# Tuning a nanobody against an NTF2 family protein

The starting design was a 116-residue nanobody lying across helices, strands and loops of a nuclear transport factor 2 (NTF2) family protein from Acidobacteriota.

Target sequence: MSESDNTKVVESIFANFGRGDVPGVLAALAEDVEWLIPGPSIIPYAGLRRGHEEVAQFFMALGGAVEFEQFEPREFVAQGDTIIVLGFERGRVRATEKVFDNPWAMRFQLRRRRVVSFRSYEDTAAVAAAFSPQ

Starting nanobody: QVQLQESGGGLVQPGGSLRLSCAASGDVDSINAVGWYRQSPGKQRELVATISRSGGTLHVYSVKGRFTISRENAKNAWYLQMNSLKPEDTGVYYCHAIQSILTHSWGQGTQVTVSS

Folding the sequences together gives this model.
């Protein structure tokens, strides 16, 4: 699998996410994918998930909790079977009406044209503060 | 612009069924996904089911096997069939249309009450 092929898979994930096509995102993931969103439990969609069904529940929890005002994958870096995407998001938490600015890096590991591991690195303090009523 | 109108809510006994409808008008060809959300008393609004333009569907664990989201293309309408209703399904149900994660519309909601 070339770095160009891996990059196209990750680009398709962001394109499908951007149009709200969660089934399209799942189609790019291995059936046993590991999917990690960092953060404390006040962030309802944080945590480790395994497999398509648990990842689907992540997207449903995210959609219920956050209204995005900006979501921008900005820079793609490829090395072997690893893709790192640097980007930015601004979200409004529905329950508190607070807004967070969250620069992030997302690490994708691929095998045979499917994502086998995903991990986000981000400003969990900013996100957690937005989920806090105080 | 997309406008959404929900209908089909009401009062039903436990074990009963309801079918919610969401009719869209305006720029309906731009809709890429529709979701049904619910807001129970004292709780936050939560997504319960979604359907993409390609027809793929997803449901949360608590409604899987009981609720089915569907679309009728000819009517620009989406449905949530709710079977085996339980008191914990009580709440206001909202239709949500996504043109993109940045551009979306809400309906005004329809009340579902499940009580004996």
């Amino acid at each position: 699998m070339s770095e160009s092929d891996n990059t196209k898979v990750v680009e398709s994930i962001f394109a499908n996410f951007g149009r709200g096509d969660v089934p399209g995102v799942l189609a790019a993931l291995a059936e046993d994918v590991e999917w990690l969103i960092p953060g404390p439990s006040i962030i309802p969609y944080a945590g480790l998930r395994r497999g398509h069904e648990e990842v689907a529940q992540f997207f449903m929890a995210l959609g219920g909790a956050v209204e995005f005002e900006q979501f921008e994958p900005r820079e793609f870096v490829a090395q072997g079977d690893t893709i790192i995407v640097l980007g930015f998001e601004r979200g409004r938490v529905r329950a508190t009406e607070k807004v967070f600015d969250n620069p992030w890096a997302m690490r994708f590991q691929l095998r045979r044209r499917r994502v086998v591991s995903f991990r986000s690195y981000e400003d969990t303090a900013a996100v957690a503060a937005a989920f806090s009523p105080q | 612009q997309v406008q959404l109108q929900e209908s089909g809510g009401g009062l039903v006994q436990p074990g009963g069924s309801l079918r919610l409808s969401c009719a869209a008008s305006g720029d309906v060809d731009s809709i890429n996904a529709v979701g049904w959300y619910r807001q129970s008393p004292g709780k936050q609004r939560e997504l319960v089911a979604t359907i993409s333009r390609s027809g793929g569907t997803l449901h949360v664990y608590s409604v899987k096997g009981r609720f089915t989201i569907s679309r009728e293309n000819a009517k620009n309408a989406w449905y949530l069939q709710m079977n085996s209703l339980k008191p914990e399904d009580t709440g206001v149900y909202y239709c949500h249309a996504i043109q993109s994660i940045l551009t979306h519309s809400w309906g005004q909601g329809t009340q579902v009450t499940v009580s004996s």

Residues are numbered sequentially along each chain, not by an antibody scheme. Every structure and outcome here was computed, and none was measured.

The nanobody's CDR2 lay over the target's Val22, Pro23 and Met60, while CDR3 reached Phe17, Gly18 and the strand from Glu67 to Phe71. Its framework took part too: Tyr37 hydrogen-bonded to the backbone of target Gly63, and Lys64 formed a salt bridge with target Glu53. Each step edited the best design so far, called the reference.

## CDR2 and its neighbours on the helices

Step 1 combined N32D, T57I and L58F. Asn32 had rested against the target's Arg19, Thr57 had grazed its Pro23, and Leu58 had covered its Val22, Ala56 and Met60. The variant ranked far worse. No reliable pose emerged, and no single edit could be blamed.

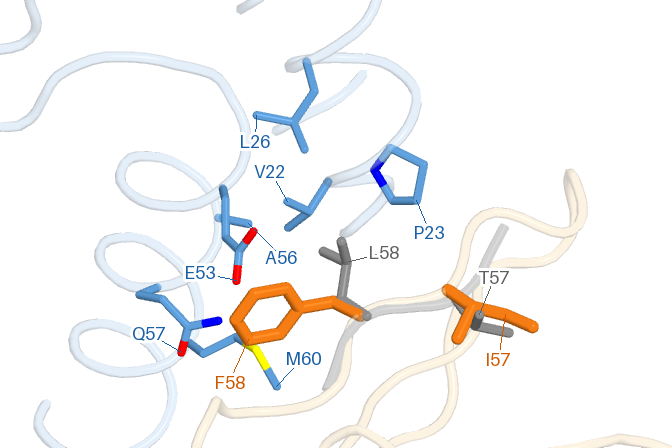
L58F and T57I overlaid on the reference pose near target Val22, Pro23 and Met60, with old side chains gray, new ones orange and target residues blue. Throughout, dashed lines are the polar contacts of just the one model drawn; some don't hold up in repeat predictions, and the text doesn't count them.

Step 2 made G56F, at a glycine that only brushed target Pro23. Predicted affinity was far lower. The ring settled against that proline, but the nanobody's Leu58 lost target Val22 and its His59 lost a backbone hydrogen bond to target Gln57. The added bulk may have nudged CDR2 out of place.

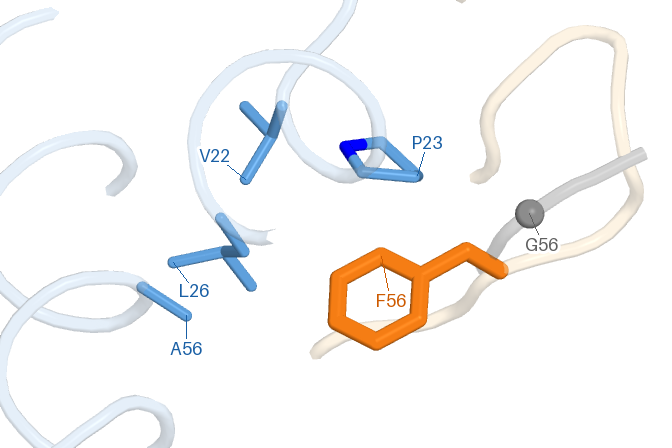
G56F beside target Val22, Pro23 and Leu26.

## CDR3 along the strand

In step 3, L102F replaced a leucine lying along the target's Phe68, Glu69 and Gln70. It underperformed badly in silico. Phenylalanine reached the same residues, but the pose shifted and the nanobody's Tyr37 lost its hold on target Gly63. A larger side chain apparently fitted only at a cost elsewhere.

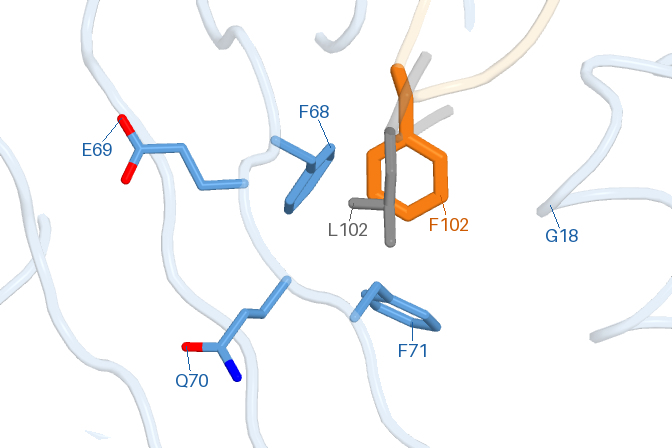
L102F with the target's Phe68 to Phe71.

Step 4 tried I101T. Ile101 had nestled against the target's Phe17, Gly18 and Phe71, with a backbone hydrogen bond to Gly18. This was far inferior by the score, and the pose became uncertain. Threonine is smaller and more polar, probably a poor partner for those aromatic rings.

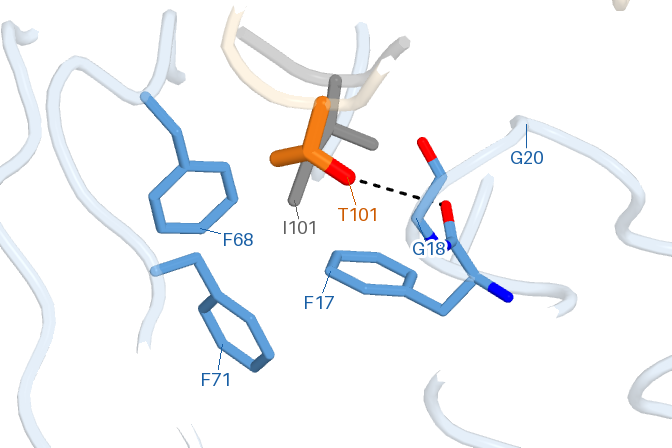
I101T among target Phe17, Gly18 and Phe71.

Step 5 put L102N at the leucine on the target's Phe68 to Gln70. The edit was predicted to destabilize the complex severely. No dependable pose remained, suggesting that an amide could not replace leucine's nonpolar surface.

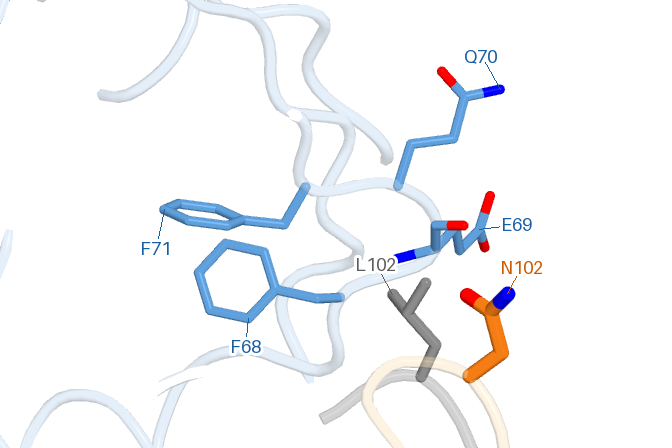
L102N overlaid on the reference pose beside target Phe68 to Phe71.

## Around the target's Pro23 and Met60

Step 6 introduced S54R, where serine had just reached target Asp21. It ranked worse. Arginine gained a salt bridge to that aspartate and a hydrogen bond to target Asn16, but sat close to target Arg19. Repulsion there, plus the loss of the backbone bond from nanobody His59 to target Gln57, may have outweighed the gains.

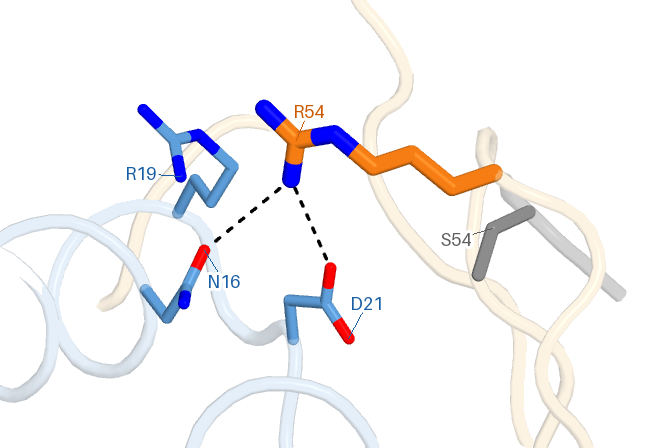
S54R near target Asn16, Arg19 and Asp21.

Step 7 tested L58I alone, at the leucine covering the target's Val22, Ala56 and Met60. Predicted affinity was higher, and this became the reference. Isoleucine kept those contacts and added target Pro23, while the nanobody's Tyr61 gained a backbone hydrogen bond to target Gln57. Branching nearer the backbone seemed to suit this nonpolar patch.

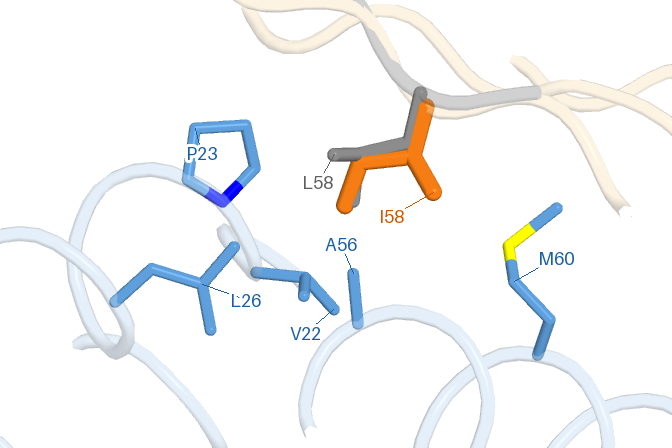
L58I against target Val22, Pro23, Ala56 and Met60.

Step 8 grouped T57W, I58L and H59N. Thr57 had skimmed target Pro23, Ile58 had occupied the nonpolar patch, and His59 had bonded through its backbone to target Gln57. The trio fell far below the reference by the score. Tryptophan added little contact, leucine traded target Met60 for Leu26, and the bond at position 59 disappeared. Their separate costs were unresolved.

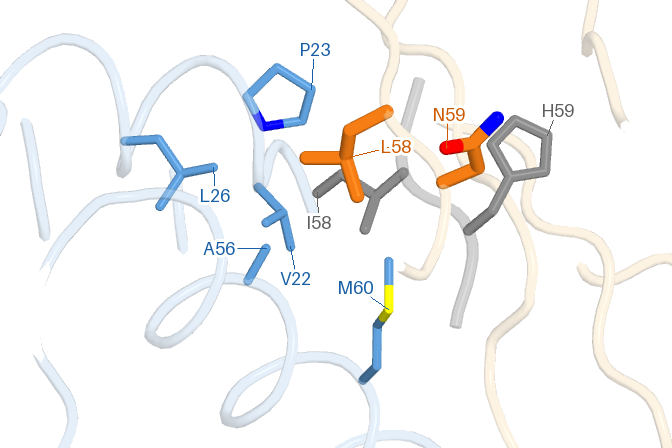
I58L and H59N near target Val22, Leu26 and Met60.

In step 9, A33H enlarged an alanine in slight contact with target Gly20. It ranked much worse. The nanobody could not be placed with confidence, perhaps because there was no room for a ring.

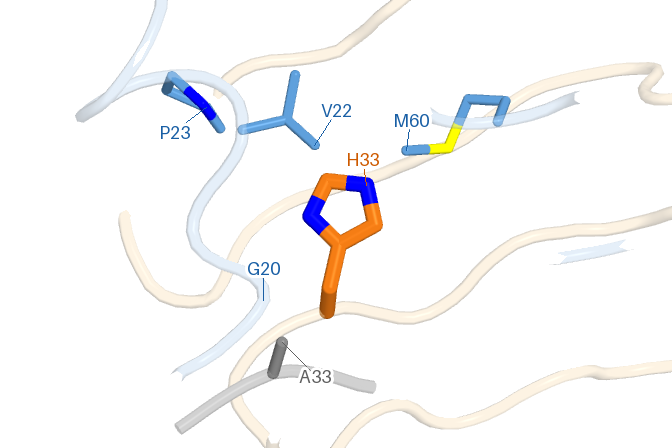
A33H near target Gly20, Val22 and Pro23.

Step 10 joined S52V, T57I and L102F. Ser52 had leaned on target Pro23, Thr57 had grazed it, and Leu102 had followed the target's strand. Predicted affinity was much lower. Val52 kept the proline, Ile57 made no lasting contact, and Phe102 added target Phe71, but the hydrogen bonds from nanobody Tyr37 and His59 vanished. This echoed L102F alone, though the other edits may have contributed.

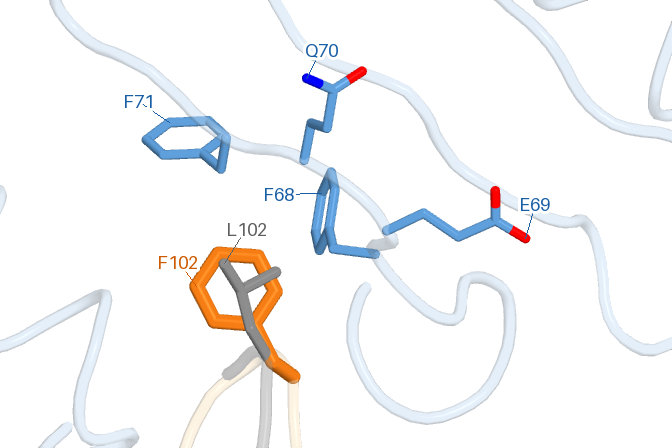
L102F alongside target Phe68 to Phe71.

Step 11 trimmed the residue over the target's Val22, Pro23, Ala56 and Met60 with I58V. It ranked about level, so isoleucine stayed. Valine preserved all those contacts, consistent with branching mattering more than the extra carbon.

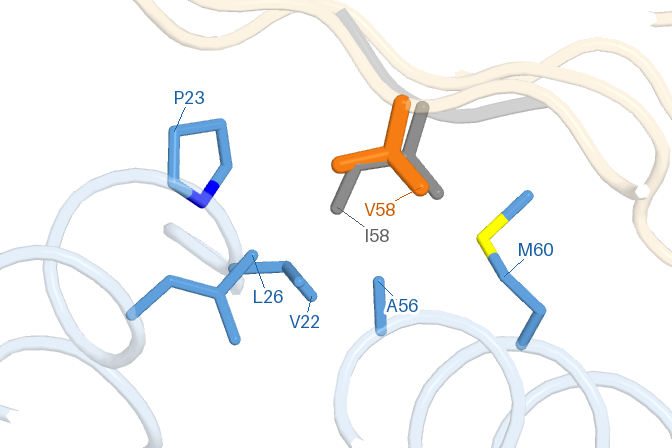
I58V over target Val22, Pro23, Ala56 and Met60.

## The edges of the interface

Step 12 made H104E, replacing a histidine that touched and hydrogen-bonded to target Glu67. It outperformed the reference in silico and was carried forward. The glutamate formed a salt bridge with target Arg94, which presumably outweighed the lost bond and the like charge of Glu67 nearby.

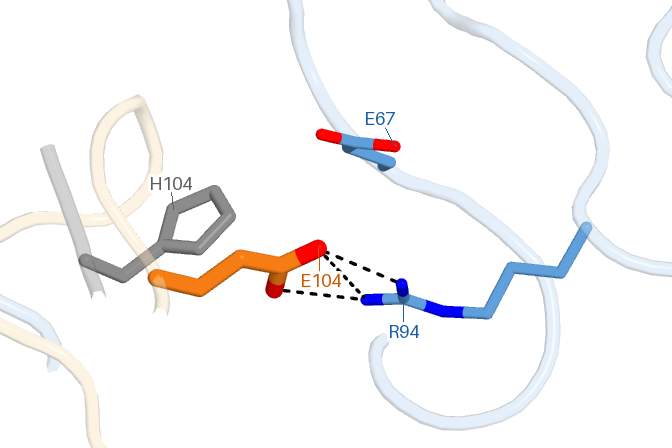
H104E with target Glu67 and Arg94.

Step 13 revisited G56F, at the glycine brushing target Pro23, now with Ile58 and Glu104 present. Predicted affinity was essentially unchanged, and the edit was not kept. The ring met the target's Pro23 and Leu26, while contacts with its Arg19 and Gly63 were lost. The contrast with step 2 suggested that room for this ring depended on the rest of the nanobody.

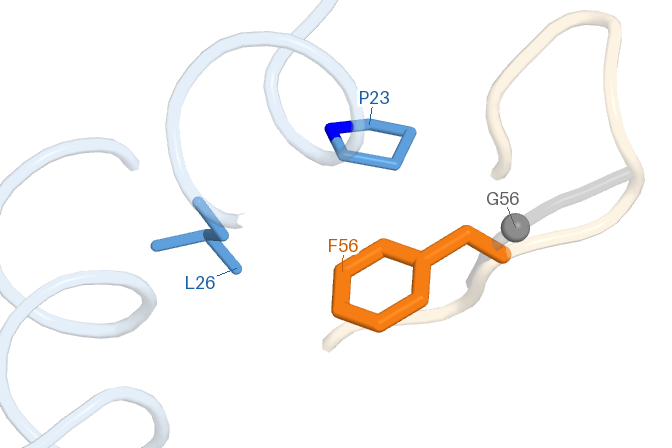
G56F beside target Pro23 and Leu26.

Step 14 brought together D29S, I98R and Q99Y. Asp29 had no consistent target contact, Ile98 had skimmed the target's Arg19 and Gly20, and Gln99 had grazed its Arg19. The set was superior by the score and became the reference. Ser29 stayed clear of the target, Tyr99 still only grazed it, Arg98 approached target Arg94, and Ile101 lost target Phe71. These contacts did not explain the gain, and no edit could be credited alone.

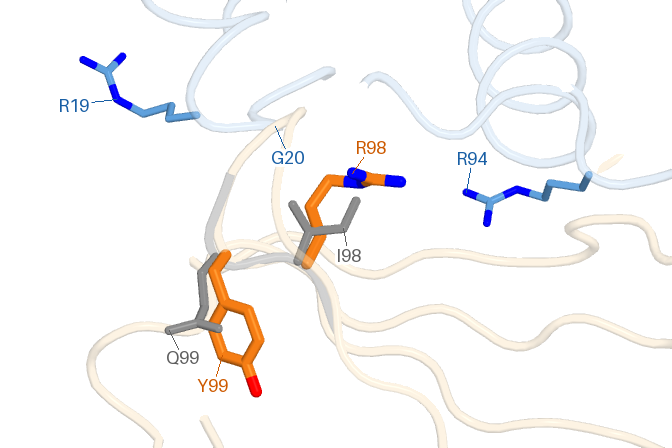
I98R and Q99Y near target Arg19, Gly20 and Arg94.

## The strand and the Arg19 contact

Step 15 applied L102N to this reference, whose leucine still lay along the target's Phe68 to Gln70. It ranked far worse. Asparagine hydrogen-bonded to the backbone of target Phe68, but the pose moved, costing framework contacts with target Gly63 and Ala95. As in step 5, polar chemistry seemed a poor substitute for leucine.

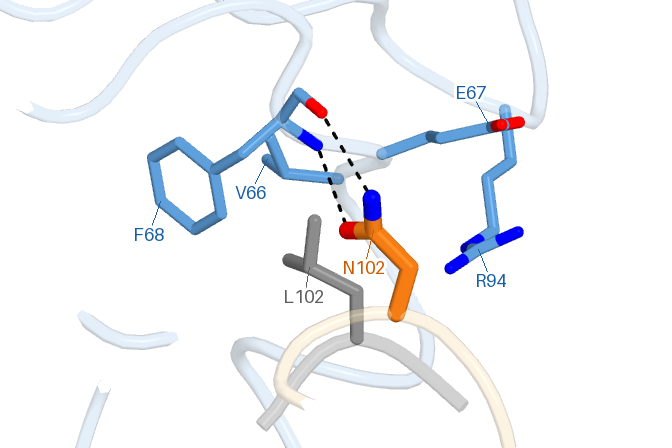
L102N near target Glu67, Phe68 and Arg94, with the old nanobody overlaid on the new pose.

In step 16, N32G removed a side chain that rested on target Arg19 and by now also hydrogen-bonded to its backbone. The change was predicted to destabilize the complex. Glycine hardly reached the arginine, and new contacts with the target's Gly20, Asp21 and Phe71 apparently did not compensate.

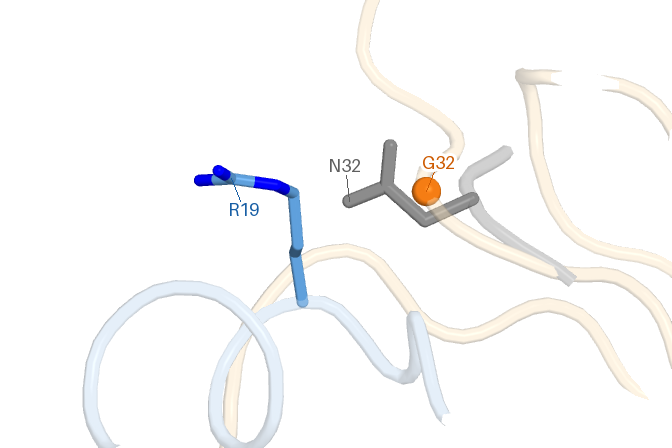
N32G beside target Arg19.

Step 17 combined N32D, T50R and S100Y. Asn32 had held target Arg19, Thr50 had pressed against target Met60, and Ser100 had lightly touched target Gly18 and Arg19. The variant underperformed by a wide margin in silico. With no trustworthy pose, the cause stayed open; N32D had also appeared in step 1 but was never tested alone.

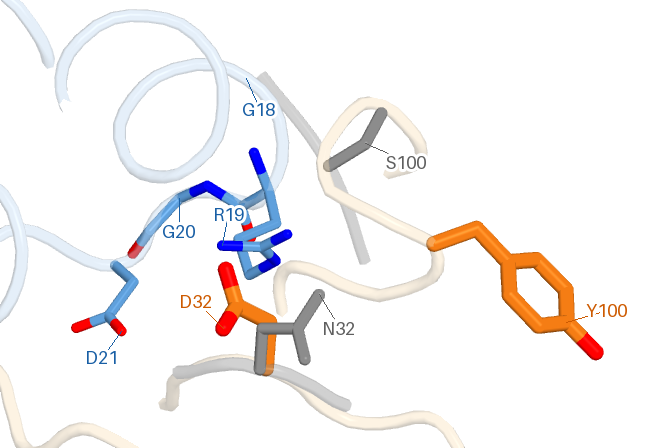
N32D and S100Y overlaid on the reference pose near target Gly18 to Asp21.

## What this target wants

The best design came from step 14 and carried D29S, L58I, I98R, Q99Y and H104E. It ranked far better than the start, with a confidently predicted interface.

Final nanobody: QVQLQESGGGLVQPGGSLRLSCAASGDVSSINAVGWYRQSPGKQRELVATISRSGGTIHVYSVKGRFTISRENAKNAWYLQMNSLKPEDTGVYYCHARYSILTESWGQGTQVTVSS

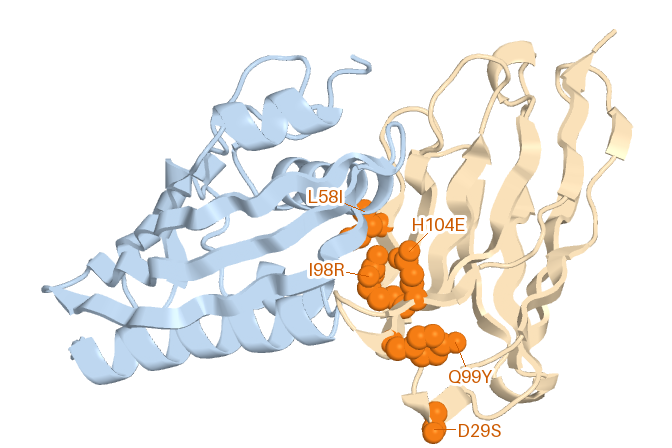
The final complex, with the target pale blue, the nanobody pale orange and side chains changed from the start as orange spheres.

The predictions favored aliphatic side chains at the nanobody's main nonpolar contacts: isoleucine or valine at 58 over target Val22, Ala56 and Met60, isoleucine at 101 by target Phe17 and Gly18, and leucine at 102 along the strand. At the edges they favored glutamate at 104, paired with target Arg94, and asparagine over glycine at 32, against target Arg19.

The nanobody's Tyr37, His59, Tyr61 and Lys64 supplied polar links to target Gly63, Gln57 and Glu53. These positions were never edited singly, but losing the Tyr37 or His59 bond repeatedly accompanied lower predicted affinity.

The predictions argued against threonine at 101, phenylalanine or asparagine at 102, histidine at 33 and arginine at 54, and phenylalanine at 56 was neutral at best. They favored preserving the overall fit over adding a local contact that disturbed it.